Scientist: The target is a helix-turn-helix transcriptional regulator from Bacillaceae: MECYVNTWIDKRGYKKKWLADQLGVSDNVFSRWVNGRSIPSLENALRLAAILECRVEDLWKLSK

The starting nanobody, numbered sequentially along its chain, is: QVQLAESGGGLVQAGGSLRLSCAASGRTDSIFLMGWFRQAPGKERDFVAGIGVKTGSTYYADSVKGRFTITRDNYKNTLYLQMDSLKPEDTAVYYCKGIEFFKEQLSVSIVWGQGTLVTVSS

Predicted starting complex, target first:
């Protein structure tokens, strides 16, 4: 699975700590999502995609 | 539905101050994110300042840290941005953003205000 969350955060100009705060997760949990070491719940994936104004499929893509 | 209305923009000399307001109306009990963004002519919209809805923590872009202060009046559902020591590079249209989360429906609504122009002359 390929993760593009950092790309979209930079594109939208958000602060990672602010996003983590908005989603109610720790900086460590959020960092693990961004680094591809864990996957958010479906709810948090939908919330993050909405905040970044993109689709969930833009943030996480299955590897071939 | 939630509506956001910005006010307080205008023309000011460098070194001056302005206070922006973002009034939220309608169903405001579902708002989870409120923050300030700005867009200078020919540039992309950039984050300026945000507040943690649950924690009250404040977050600032590096370019405005120490000069801008974000606050929220929960009673009036109003977000404020106090802008001090303004510079010409702060010239932009400033937007308020809100996000509503409807937990039971797993739905999200993004709301932008109309924008308020801030012009800082040298």
């Amino acid at each position: 699975m390929e993760c593009y969350v950092n790309t979209w955060i930079d594109k939208r100009g958000y602060k990672k700590k602010w996003l983590a705060d908005q989603l109610g997760v720790s900086d460590n949990v959020f960092s693990r999502w961004v680094n591809g070491r864990s996957i958010p719940s479906l709810e948090n994936a939908l919330r993050l995609a909405a905040i970044l104004e993109c689709r969930v499929e833009d943030l996480w893509k299955l590897s071939k | 539905q939630v509506q956001l209305a910005e006010s307080g923009g205008g023309l000011v000399q460098a070194g001056g101050s302005l206070r922006l307001s973002c009034a939220a109306s309608g169903r405001t009990d579902s708002i989870f994110l409120m923050g300030w963004f700005r867009q200078a002519p020919g540039k992309e919209r950039d984050f300026v300042a945000g507040i943690g809805v649950k924690t009250g923590s404040t977050y600032y872009a590096d370019s405005v840290k120490g000069r801008f202060t974000i606050t929220r009046d929960n009673y009036k559902n109003t977000l404020y941005l106090q802008m001090d020591s303004l510079k010409p590079e702060d010239t932009a249209v400033y937007y308020c953003k809100g996000i509503e989360f409807f937990k039971e429906q797993l739905s999200v609504s993004i709301v932008w205000g109309q924008g308020t122009l801030v012009t800082v002359s040298s």

Colleague: All structures and binding changes here come from a computational model's assessment of each variant's interface, not from measurement.

Scientist: What does G52K do in the binder's CDR2?

Colleague: It is predicted to destabilize the complex. G52 only grazes target W18, D21 and Q22, and the lysine mutant cannot be placed reliably. There may be too little room for a long side chain.

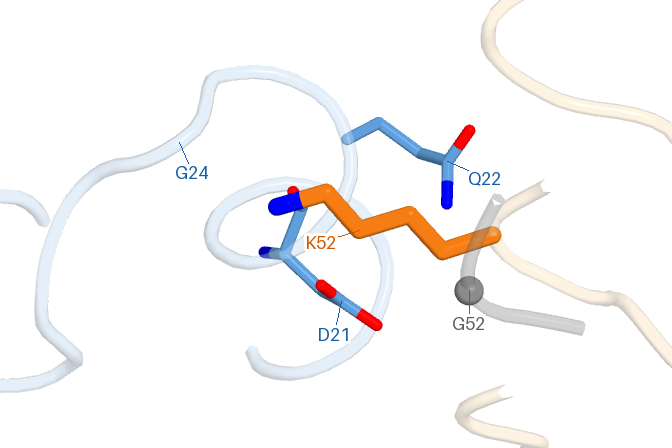
G52K overlaid on the earlier pose, with the old side chain gray, the new one orange, and target D21, Q22 and G24 blue. Dashes in these pictures mark polar contacts in a single prediction; the description keeps to bonds found in a majority of the models.

Scientist: And Y59V, also in CDR2?

Colleague: The predicted effect is neutral. Tyrosine lies against target K17, W18 and D21 and hydrogen-bonds to D21, whereas valine meets K15 and W18. The binder shifts, gaining hydrogen bonds through its T55 and S57 but losing packing through framework F37 and F47, which may even out.

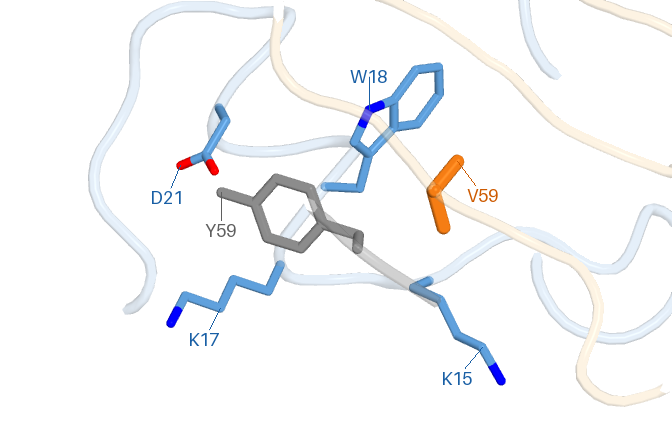
Y59V with target K15, K17, W18 and D21.

Scientist: What about Y59L?

Colleague: This mutant is expected to be a stronger binder and becomes the running best. The pose shifts, with the same gains and losses elsewhere as for valine, but leucine reaches target Y14 as well as K15 and W18. That longer hydrophobic reach probably makes the difference.

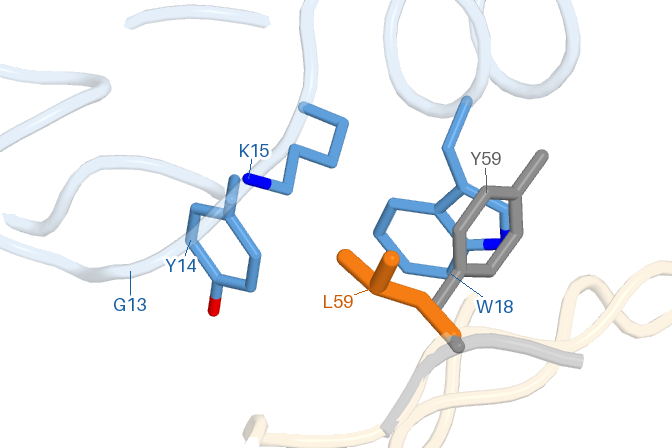
Y59L, with the old binder overlaid on the new pose, beside target G13, Y14, K15 and W18.

Scientist: How does S57K fare in the same loop?

Colleague: Predicted binding hardly moves, so serine stays. Lysine keeps the backbone hydrogen bond to target W18 but trades serine's other bonds, to W18 and Q22, for packing and a salt bridge with D21. Its charge also approaches target K17, which may offset the gain.

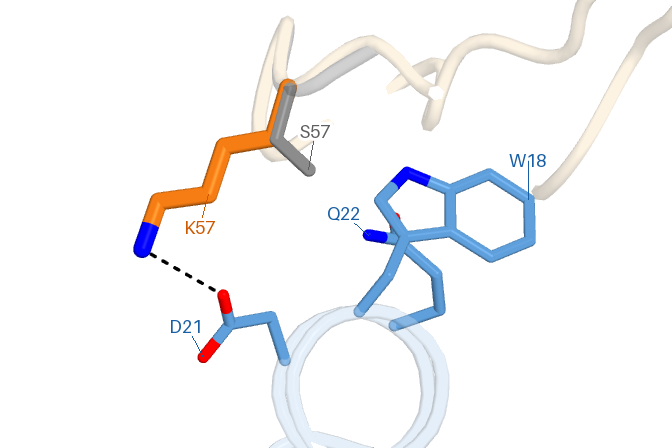
S57K with target W18, D21 and Q22.

Scientist: What happens with I99N in CDR3?

Colleague: The predicted effect is positive, and the change is carried forward. Isoleucine rests on target A50 and I51, while asparagine touches only I51. A polar side chain may suit this spot, but these contacts don't explain the gain.

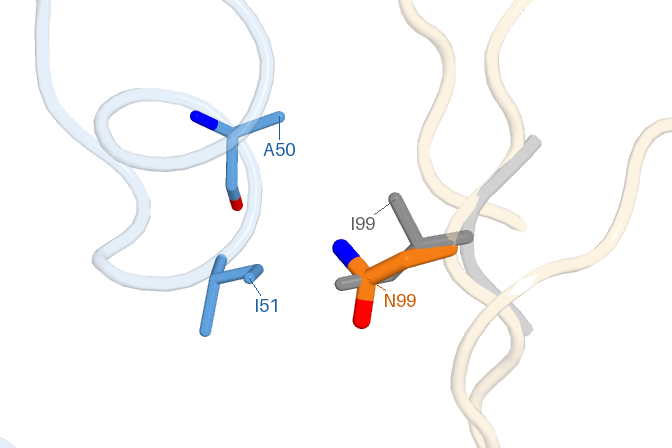
I99N with target A50 and I51.

Scientist: Back in CDR2, what about L59W?

Colleague: It is expected to be a weaker binder than the running best. Tryptophan keeps target K15 and W18 and adds a hydrogen bond to the G13 backbone, but loses Y14. Leucine's fit against that aromatic residue seems worth more than the new bond.

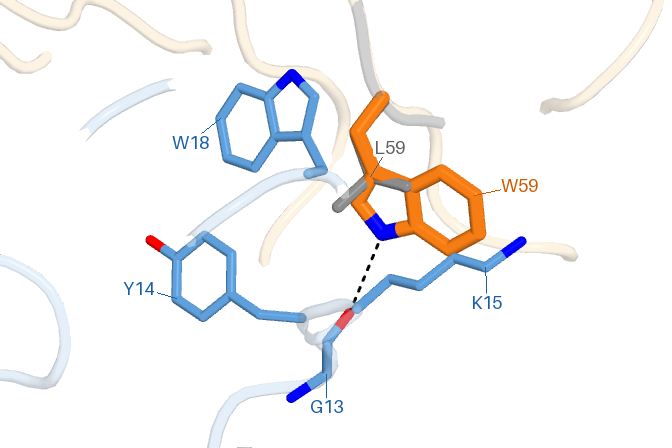
L59W with target G13, Y14, K15 and W18.

Scientist: And F101Y in CDR3?

Colleague: The complex is predicted to be about as stable, so phenylalanine remains. Either ring lies against target E43 and R47. The added hydroxyl hydrogen-bonds to E43, perhaps only repaying the cost of taking both groups away from water.

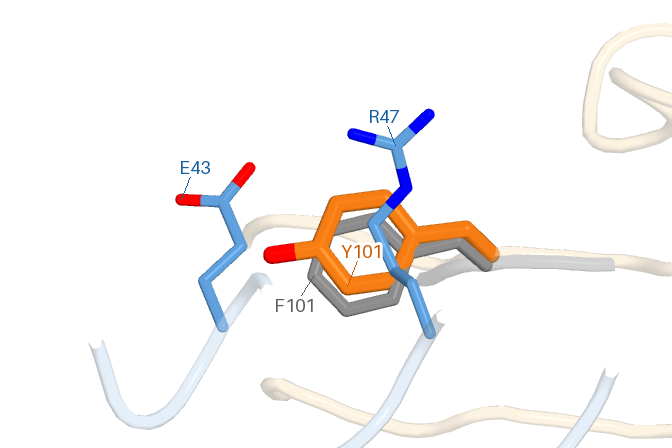
F101Y with target E43 and R47.

Scientist: What does G50L do in CDR2?

Colleague: It is predicted to stabilize the complex and joins the running best. Glycine hardly reaches target W18, while leucine nestles against both Y14 and W18. Filling that space apparently outweighs the loss of one packing contact from binder L33 and of hydrogen bonds from binder S57 and K97.

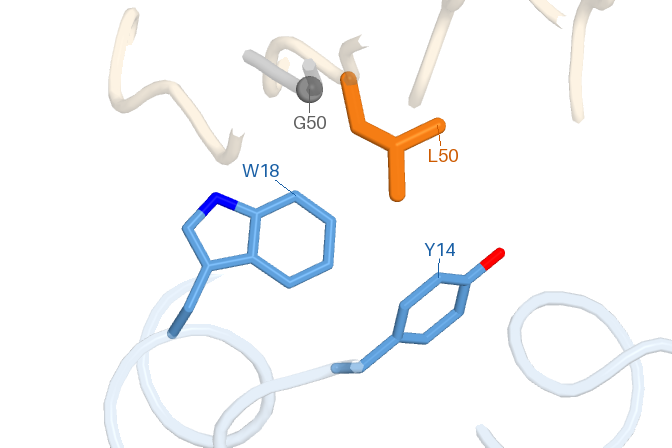
G50L with target Y14 and W18.

Scientist: How about S57T?

Colleague: No real change in binding is predicted, and serine is retained. Threonine preserves the backbone hydrogen bond to target W18 and the bond to Q22, and adds one to D21. Either small hydroxyl side chain seems adequate here.

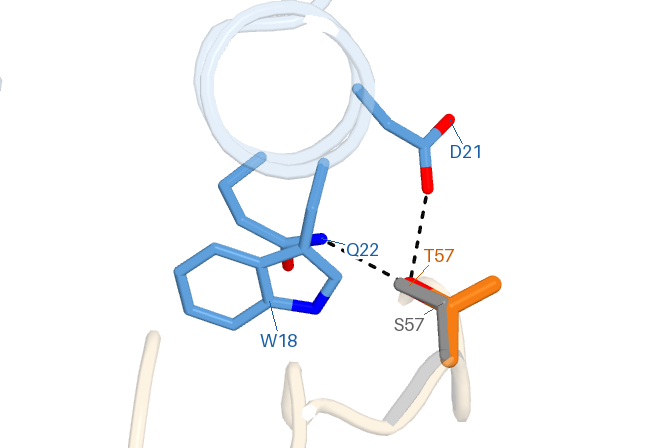
S57T with target W18, D21 and Q22.

Scientist: What comes of K97N in CDR3?

Colleague: The predicted effect is negative. Lysine lies along target E53 and forms a salt bridge with it, whereas asparagine makes no lasting contact with the target. It presumably lacks both the reach and the charge that this glutamate calls for.

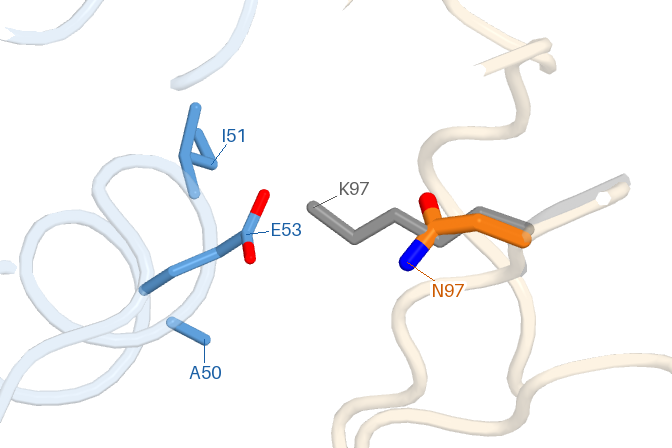
K97N with target A50, I51 and E53.

Scientist: And T55L in CDR2?

Colleague: It is expected to bind about equally well, so threonine stays. T55 touches target D21 and hydrogen-bonds to Q22, while leucine just brushes D21. Those threonine contacts therefore seem to contribute little overall.

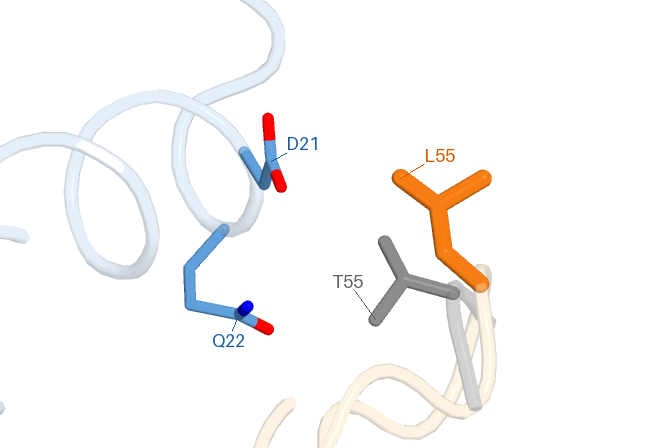
T55L with target D21 and Q22.

Scientist: What is the effect of L59S?

Colleague: This mutant is expected to be a much weaker binder. Of leucine's contacts with target Y14, K15 and W18, serine retains only W18. A small polar group is probably unable to cover two aromatic rings and the hydrocarbon stem of a lysine.

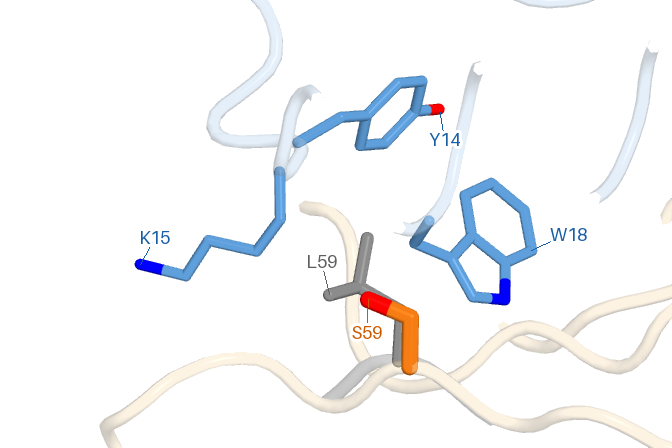
L59S with target Y14, K15 and W18.

Scientist: How does G52N turn out?

Colleague: It is predicted to destabilize the complex. Asparagine hydrogen-bonds to target Q22, which glycine only skims, but binder T55 loses its own bond to Q22. Bonds to target W18 rearrange, and binder K103 loses its salt bridge with target E43. Together with G52K, this suggests the loop needs glycine's small size or flexibility.

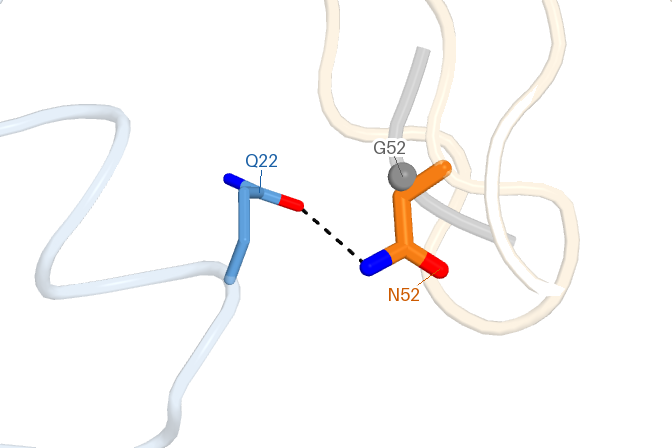
G52N with target Q22.

Scientist: What about F32I in CDR1?

Colleague: Weaker binding is expected. The phenyl ring leans on target R47 and I51, while isoleucine finds no stable contact. Being hydrophobic is apparently not enough here, and the ring's length and flat face probably matter.

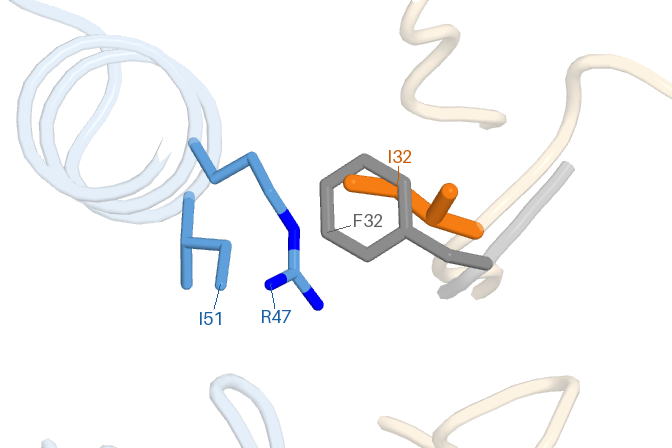
F32I with target R47 and I51.

Scientist: And L50P in CDR2?

Colleague: The predicted effect is negative. Proline touches target Y14 and W18 just as leucine does, so the contacts don't account for it. Proline restricts the backbone and removes an amide hydrogen, which may strain this part of the nanobody.

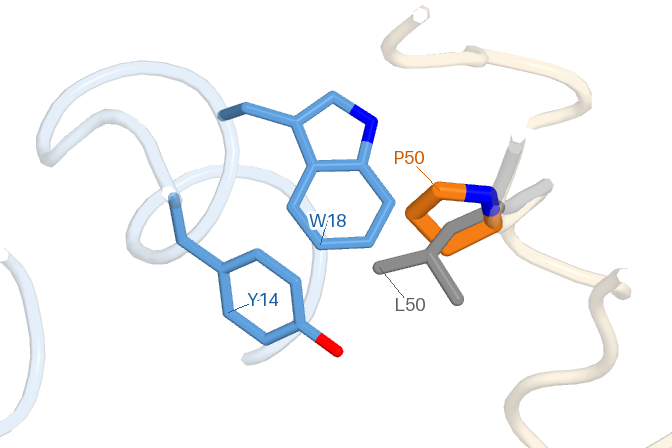
L50P with target Y14 and W18.

Scientist: What does L59T give?

Colleague: A less stable complex is predicted, so leucine stays. Like serine, threonine holds on to target W18 but lets go of Y14 and K15. It is probably too short and polar to span that surface.

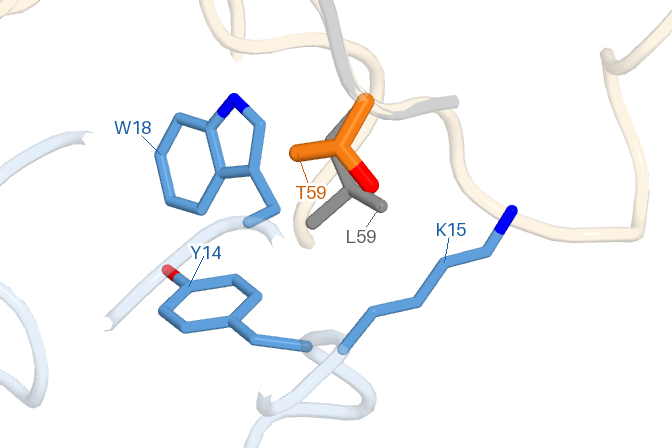
L59T with target Y14, K15 and W18.

Scientist: How does L33V fare in CDR1?

Colleague: It is expected to be a stronger binder and becomes the running best. Valine keeps leucine's contacts with target W18 and I51 and recovers the one with Q22, lost when G50L came in. The shorter side chain may fit better now that binder L50 also sits against target W18.

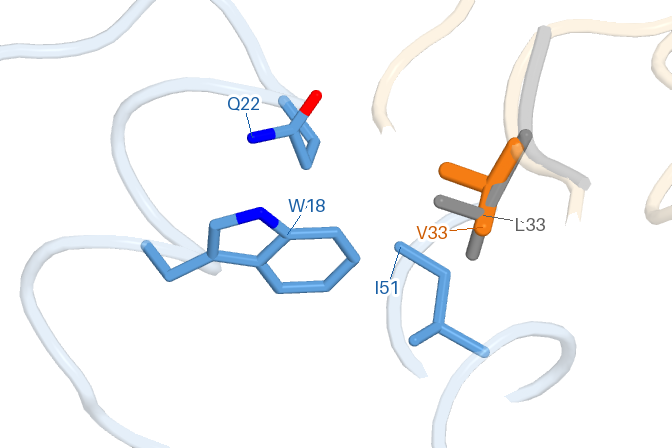
L33V with target W18, Q22 and I51.

Scientist: What about V108T in CDR3?

Colleague: The predicted effect is neutral, and valine is kept. Both side chains rest against target L46 and A50. They are nearly the same shape, so shape may count for more than polarity here.

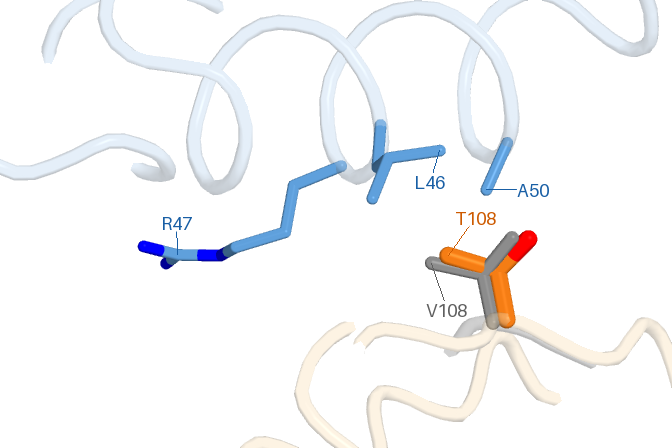
V108T with target L46, R47 and A50.

Scientist: And F101Y on the current running best?

Colleague: Predicted binding is again essentially unchanged, so it isn't adopted. Both rings contact target E43 and R47, this time without a hydrogen bond from tyrosine. The ring itself appears to do the work.

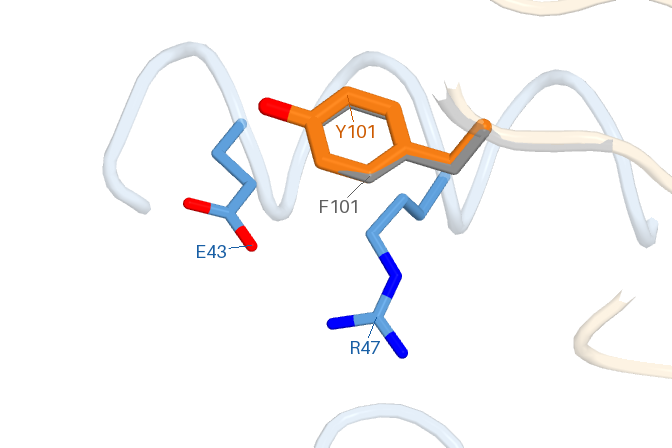
F101Y with target E43 and R47.

Scientist: Which design is best overall?

Colleague: L33V+G50L+Y59L+I99N is expected to be a far stronger binder than the starting nanobody, and its interface is predicted with confidence. Its sequence is: QVQLAESGGGLVQAGGSLRLSCAASGRTDSIFVMGWFRQAPGKERDFVALIGVKTGSTLYADSVKGRFTITRDNYKNTLYLQMDSLKPEDTAVYYCKGNEFFKEQLSVSIVWGQGTLVTVSS

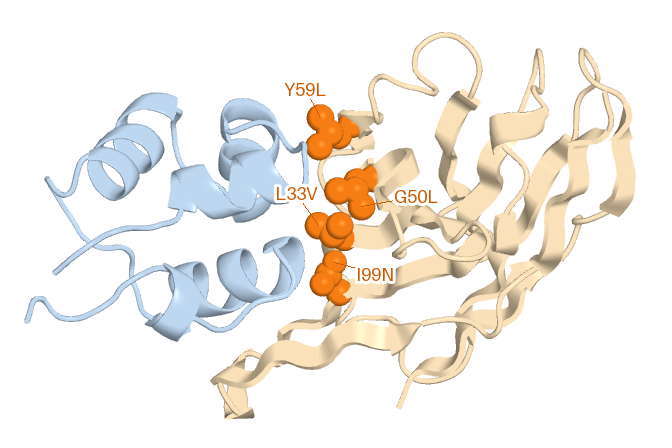
The whole final complex, with the target pale blue, the binder pale orange, and side chains that differ from the start as orange spheres.

Scientist: So what does this target want from a binder?

Colleague: The predictions favor well-fitted aliphatic side chains around target Y14 and W18. Leucines at binder positions 50 and 59 touch both residues, and valine at 33 links target W18 with Q22 and I51. They also favor aromatic rings at binder 32 and 101 against target R47, and lysine at 97 to pair with target E53. Asparagine is preferred to isoleucine at binder 99, and in the final design it hydrogen-bonds to the backbone of target A50.

Binder positions 55, 57 and 108 tolerate the changes tried, and an extra hydrogen bond or salt bridge does not by itself improve predicted binding. In the binder, the predictions argue against replacing G52, putting proline at 50, giving up the ring at 32 or the lysine at 97, and placing either a small polar residue or bulky tryptophan at 59.